The target is a resolvase from Nitrososphaerota.

Target sequence: MMSDEQKAKSSRLRRQRGYNWEDLLVKRFNCVDGWSAFRLGSPSIGLPDVLAVNNDQSSIFVIEAKSGSKTSLSVPPNQIIRCQEWCNTLRAYQKRQVVLAFKFLSKKRIGTDRYRSRTLHEYYKIWDPAIEPSVCVCSYDGDVYTLADKVRTIIPLKDCQMPFQSQLNF

Starting binder: MSRRERRERRDRALRALMRIILRDLLDDLMSRPPSDAVGAAIEAVERALRRVDRVDIDDAIEEFAEGADLLARVLRAAHQ

This is the structural model for those sequences.
Amino acid sequence: MMSDEQKAKSSRLRRQRGYNWEDLLVKRFNCVDGWSAFRLGSPSIGLPDVLAVNNDQSSIFVIEAKSGSKTSLSVPPNQIIRCQEWCNTLRAYQKRQVVLAFKFLSKKRIGTDRYRSRTLHEYYKIWDPAIEPSVCVCSYDGDVYTLADKVRTIIPLKDCQMPFQSQLNF
Amino acid sequence: MSRRERRERRDRALRALMRIILRDLLDDLMSRPPSDAVGAAIEAVERALRRVDRVDIDDAIEEFAEGADLLARVLRAAHQ
Repeated sequence: MMSDEQKAKSSRLRRQRGYNWEDLLVKRFNCVDGWSAFRLGSPSIGLPDVLAVNNDQSSIFVIEAKSGSKTSLSVPPNQIIRCQEWCNTLRAYQKRQVVLAFKFLSKKRIGTDRYRSRTLHEYYKIWDPAIEPSVCVCSYDGDVYTLADKVRTIIPLKDCQMPFQSQLNF
Repeated sequence: MSRRERRERRDRALRALMRIILRDLLDDLMSRPPSDAVGAAIEAVERALRRVDRVDIDDAIEEFAEGADLLARVLRAAHQ
């Protein structure tokens, strides 16, 4: 059982890794002409993780970002719903998309504070507004499904073509 | 261009972006039936708009986030 100090350290590291992925996305967008992005990064319950806009194209990405060492990453339905509500409110933009951005860290968790190397994977999925939000799980291999009572059901989401290259160093 | 100049250009672009978004949020709020929650959100968004070019970038982002969060609470209450 982890000590209070170990629990606090693990919590800080998890928060830092989440901010690192959001910050990387923002930096990548801001390096592309025509694109601007910022991290909302708030403990606020109503805000998406990242907004990215291209005013010349009248386009906005409302982004929910997940990263981690697990074999799958999940987005709760309330986080998808809040991104959809933002898309519905931001009517100045003709093209408004909810994007789920998944980063599978190169360290795979195999136990308490135990890790093994793996290939880093990034996936960007466009949420289809015709699909009723449910928990959205992305596997390390990029398969997207919902999970209810141990039953997987495929969610046929399209890949989002990002304006940046994922290998950009900062 | 210096590192400071690059930051200043990015900050100007970000402030312009926040103005556009805050205007949309305000337009949405102004279209809703009056309530204490709507009124509070309008006040926060209007304050953020007035100050977006006058305060430090970090404060501008915080005030933007406050107004947007109050709007999100309005949206949640309307859903019920």

Every structure and outcome here is computed; none is measured.

## Round 1: position 14

Leu14, in the binder's first helix, rests against target Phe38. What does the polar edit p.Leu14Gln do?

Prediction: Computed binding goes down, so the starting binder remains the parent sequence. No reliable pose emerges, but weaker nonpolar contact with Phe38 may matter in this background.

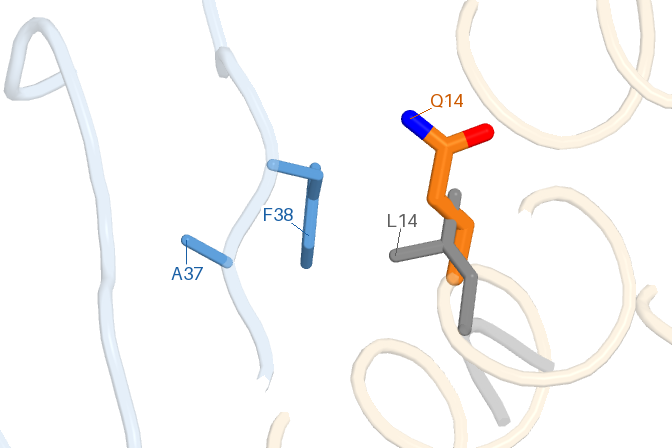
The edit p.Leu14Gln, with the old side chain gray, the new one orange, and target Ala37 and Phe38 blue. These views use one predicted model apiece and draw its polar contacts as dashes; the text counts only contacts that most of the models share.

## Round 2: positions 20 and 75

Binder Ile20 touches target Tyr93, while Leu75, in the binder's third helix, meets target Glu85. How do p.Ile20Phe and p.Leu75Lys fare together?

Prediction: The modelled interface deteriorates sharply. The binder cannot be placed confidently, so contacts cannot show which edit is responsible.

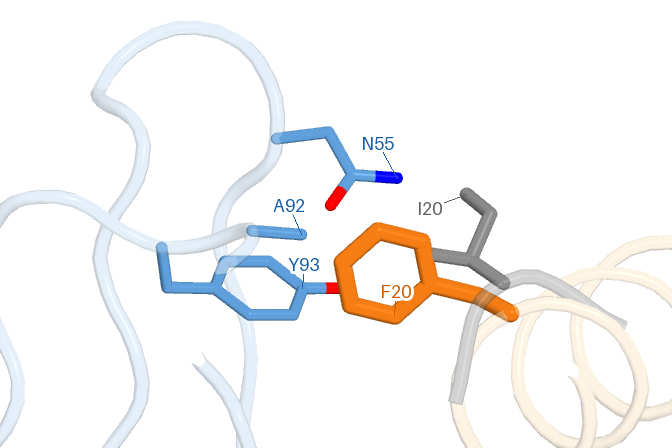
The edit p.Ile20Phe, overlaid on the parent pose near target Asn55, Ala92 and Tyr93.

## Round 3: positions 64 and 72

Binder Phe64 lies against target Phe38 and Leu40, and binder Ala72 against target Gly46. What follows from p.Phe64Ile with p.Ala72Leu?

Prediction: The pair is computed to be highly unfavorable, with no dependable pose. Lost aromatic packing or crowding near Gly46 could contribute.

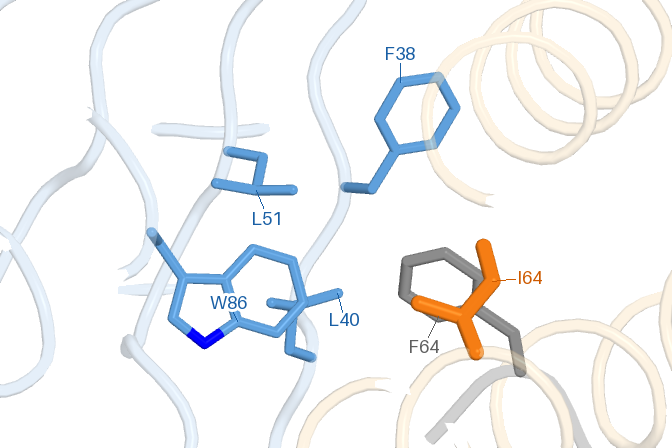
The edit p.Phe64Ile among target Phe38, Leu40, Leu51 and Trp86.

## Round 4: positions 21 and 25

Binder Ile21 contacts target Phe38 and Leu90, and binder Leu25 contacts target Trp86. What happens with p.Ile21Pro and p.Leu25Ile?

Prediction: Computed binding drops steeply, and the pose is uncertain. Proline lacks the backbone NH that a helix needs and may distort the first helix, though its effect is not isolated.

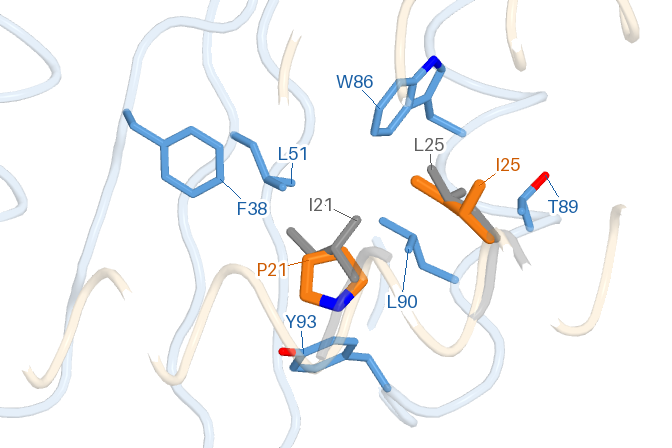
The edits p.Ile21Pro and p.Leu25Ile near target Phe38, Trp86 and Leu90.

## Round 5: positions 21 and 24

A turn beyond Ile21 and its nonpolar contacts, binder Asp24 touches target Leu90 and Ala92, hydrogen-bonding to the latter's backbone. What about p.Ile21Trp with p.Asp24His?

Prediction: This variant is far inferior by the score. No trustworthy pose results; tryptophan may be too bulky, or histidine may fail to replace aspartate's hydrogen bond.

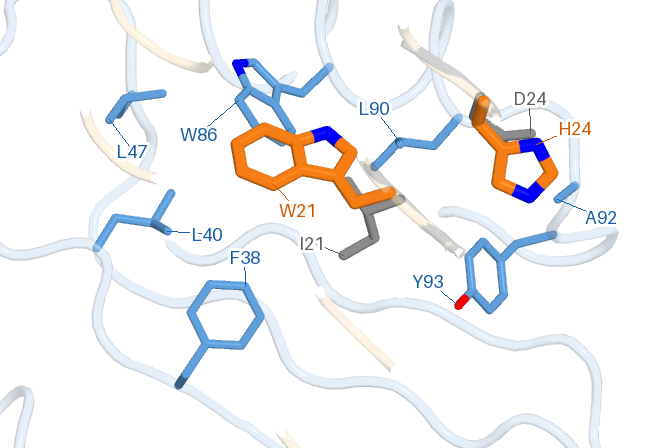
The edits p.Ile21Trp and p.Asp24His, overlaid on the parent pose near target Phe38, Leu90 and Ala92.

## Round 6: positions 13 and 17

Binder Ala13 grazes target Ser36, while binder Leu17 sits against target Phe38 and Val53. What do p.Ala13Arg and p.Leu17Ala bring?

Prediction: Computed binding goes up greatly, and both edits enter the parent sequence. Arg13 reaches target Gly34, and Ala17 keeps Val53. Binder Arg10, Leu14 and Met18 gain target Asn30, Ser36 and Phe38, respectively, while binder Ile21 leaves Phe38 and binder Leu75 leaves target Glu85. A smaller residue 17 may let the helix settle differently, but neither edit alone can take the credit.

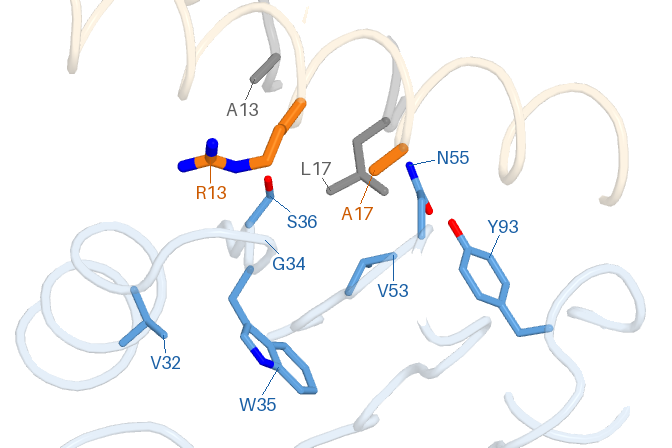
The edits p.Ala13Arg and p.Leu17Ala near target Gly34, Ser36 and Val53.

## Round 7: position 68

Binder Ala68 touches target Trp86. What does adding a hydroxyl through p.Ala68Ser do?

Prediction: The edit is computed to be unfavorable. Ser68 keeps Trp86 and adds target Leu47, but these largely nonpolar neighbors probably repay its hydroxyl poorly for leaving water.

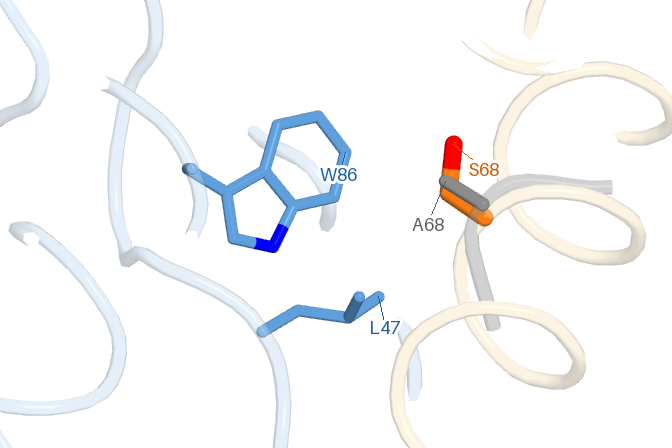
The edit p.Ala68Ser beside target Leu47 and Trp86.

## Round 8: positions 14 and 21

Binder Leu14 meets target Ser36 and Phe38, and binder Ile21 meets target Leu90 and Tyr93. How do p.Leu14Ile and p.Ile21Val compare?

Prediction: The modelled interface deteriorates. Ile14 retains only Phe38 and Val21 only Leu90, although binder Ile61 gains Phe38. Altered branching and shorter reach may loosen the fit.

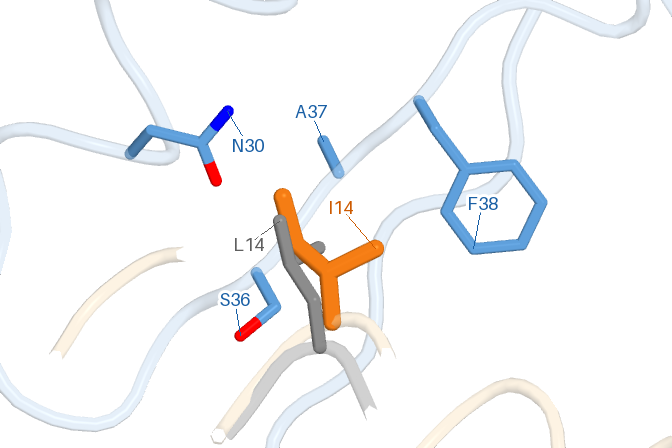
The edit p.Leu14Ile near target Ser36 and Phe38.

## Round 9: position 17

Binder Ala17 contacts target Val53. What happens when p.Ala17Phe puts a ring there?

Prediction: Computed binding goes down. Phe17 touches target Ser36 and Val53, binder Arg13 hydrogen-bonds to Ser36, and binder Leu75 regains target Glu85, yet binder Ile21 loses target Tyr93. The bulk may shift the helix at a cost that outweighs the added contacts.

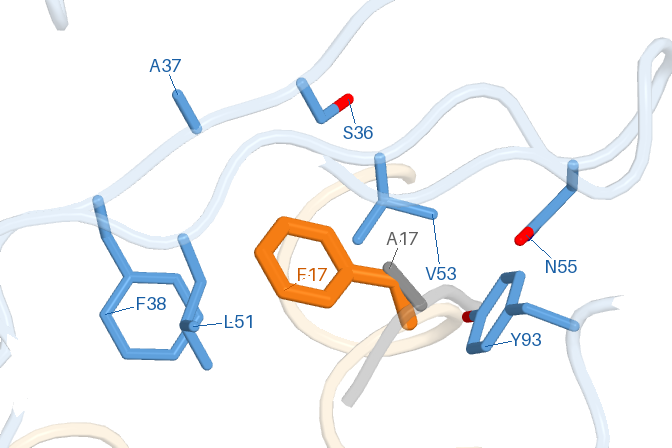
The edit p.Ala17Phe near target Ser36, Val53 and Tyr93.

## Round 10: position 14

Binder Leu14 touches target Ser36 and Phe38. What does p.Leu14Gln do in the current parent sequence?

Prediction: There is a large increase in predicted affinity, and Gln14 is carried forward. It keeps Phe38, while binder Ile61, Asp69 and Leu71 gain target Phe38, Leu47 and Trp86, respectively. The same edit loses in round 1, so its effect depends on Arg13, Ala17 or both, perhaps through how the binder is seated.

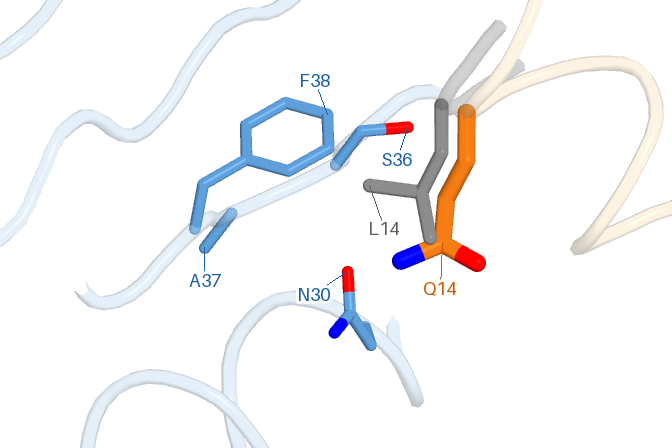
The edit p.Leu14Gln near target Asn30, Ser36 and Phe38.

## Round 11: positions 13 and 14

Binder Arg13 touches target Asp33 and Gly34 and hydrogen-bonds to the Trp35 backbone; binder Gln14 rests on target Phe38. What comes of p.Arg13Ala with p.Gln14Trp?

Prediction: The modelled interface deteriorates severely. Ala13 only brushes target Ser36 and Asn55. Trp14 trades Phe38 for target Ser36 and Asn30, hydrogen-bonding to the latter, and binder Ile61 and Asp69 lose their recent contacts. Removing arginine's anchor or adding tryptophan's bulk could explain this.

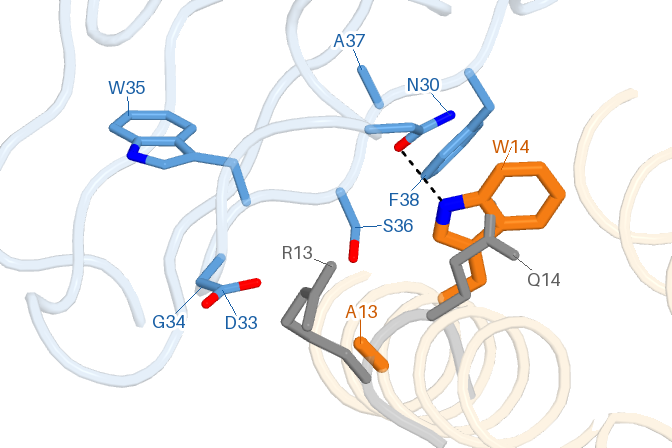
The edits p.Arg13Ala and p.Gln14Trp near target Asn30, Gly34, Trp35 and Phe38.

## Round 12: positions 21 and 64

Binder Ile21 lies against target Leu90 and Tyr93, and binder Phe64 against target Phe38 and Leu40. Where do p.Ile21Glu and p.Phe64Leu lead?

Prediction: Computed binding falls sharply, with no reliable pose. Burying a charge is a plausible cause, as is losing the aromatic ring.

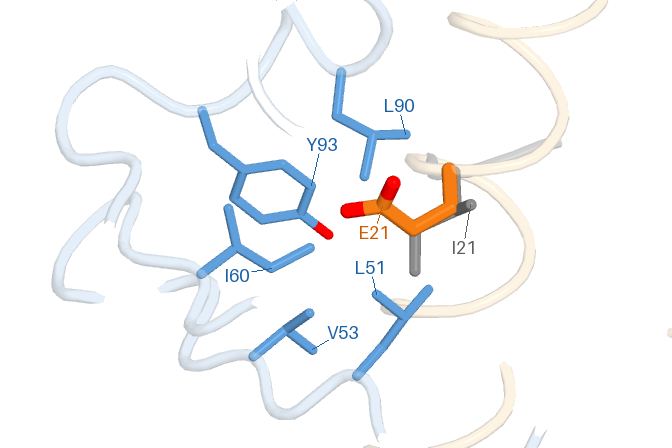
The edit p.Ile21Glu, overlaid on the parent pose near target Leu90 and Tyr93.

## Round 13: positions 25 and 72

Binder Leu25 touches target Trp86, and binder Ala72 touches target Gly46 and Leu47. What if p.Leu25Trp and p.Ala72Val enlarge both?

Prediction: The variant is inferior by the score. Trp25 keeps Trp86 and hydrogen-bonds to target Thr89, but Val72 merely skims target Glu85 and Trp86. Among other shifts, binder Asp24 gains a salt bridge to target Arg91, and binder Arg13 loses target Gly34. Valine may fit poorly in alanine's space.

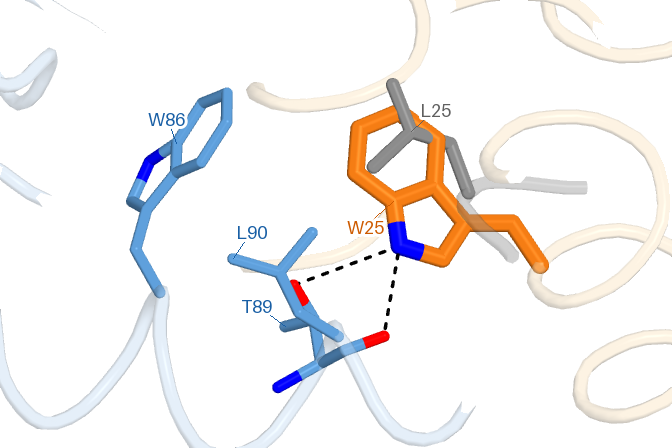
The edit p.Leu25Trp near target Trp86, Thr89 and Leu90.

## Round 14: positions 10 and 17

Binder Arg10 meets target Asn30, and binder Ala17 now meets target Phe38. How do p.Arg10Thr and p.Ala17Tyr perform?

Prediction: A large decrease in predicted affinity follows. Thr10 keeps Asn30. Tyr17 spreads over target Ser36, Phe38, Val53 and Asn55 and hydrogen-bonds to the Gly34 backbone, while binder Phe64 and Ala72 lose target Phe38 and Leu47, respectively. The ring may pry the third helix away.

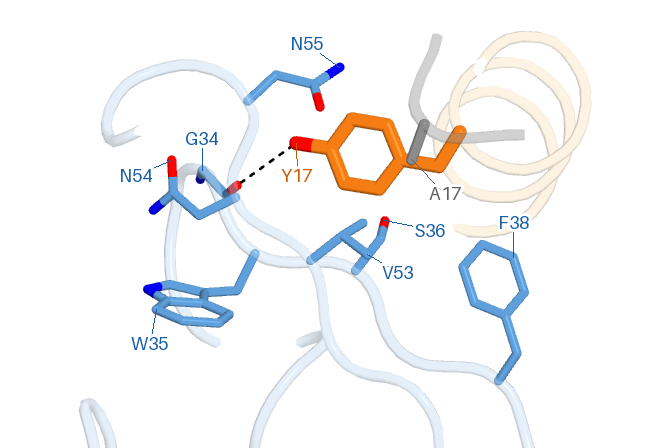
The edit p.Ala17Tyr near target Gly34, Ser36, Phe38 and Val53.

## Round 15: positions 71 and 79

Binder Leu71 touches target Trp86, and binder His79 hydrogen-bonds to target Glu85. What do p.Leu71Tyr and p.His79Arg change?

Prediction: The modelled interface improves, and both edits are kept. Tyr71 retains Trp86 and hydrogen-bonds to target Thr89, while Arg79 forms a salt bridge with Glu85. Either gain may offset contacts lost by binder Ile20, Ile21 and Asp28.

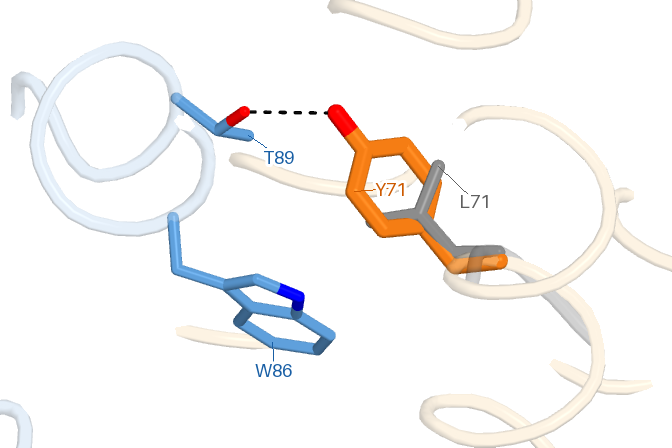
The edit p.Leu71Tyr beside target Trp86 and Thr89.

## What the predictions favor

The best design carries p.Ala13Arg, p.Leu14Gln, p.Leu17Ala, p.Leu71Tyr and p.His79Arg. It is far superior to the start by the score, with a confidently modelled interface.

Final binder: MSRRERRERRDRRQRAAMRIILRDLLDDLMSRPPSDAVGAAIEAVERALRRVDRVDIDDAIEEFAEGADLYARVLRAARQ

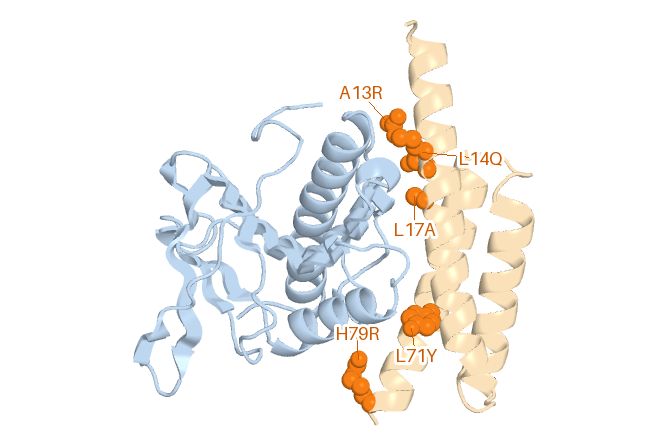
The final complex, with the target pale blue, the binder pale orange, and side chains that differ from the start as orange spheres.

The predictions favor a nonpolar core: binder Phe64, Met18 and Ile61 on target Phe38, and binder Ile20, Ile21 and Leu25 on target Tyr93, Leu90 and Trp86, respectively. Alanine suits binder positions 17 and 68, and probably 72.

Around this core, they favor binder Arg13 and Asp24 hydrogen-bonding to the target backbone, and binder Tyr71 and Arg79 pairing with target Thr89 and Glu85, although these are tested only in paired edits. Binder Gln14 is favored once Arg13 and Ala17 are present.

In the binder, the predictions discourage rings at 17 and a hydroxyl at 68. Paired edits also argue against replacing Phe64 or putting proline, charge or great bulk at 21.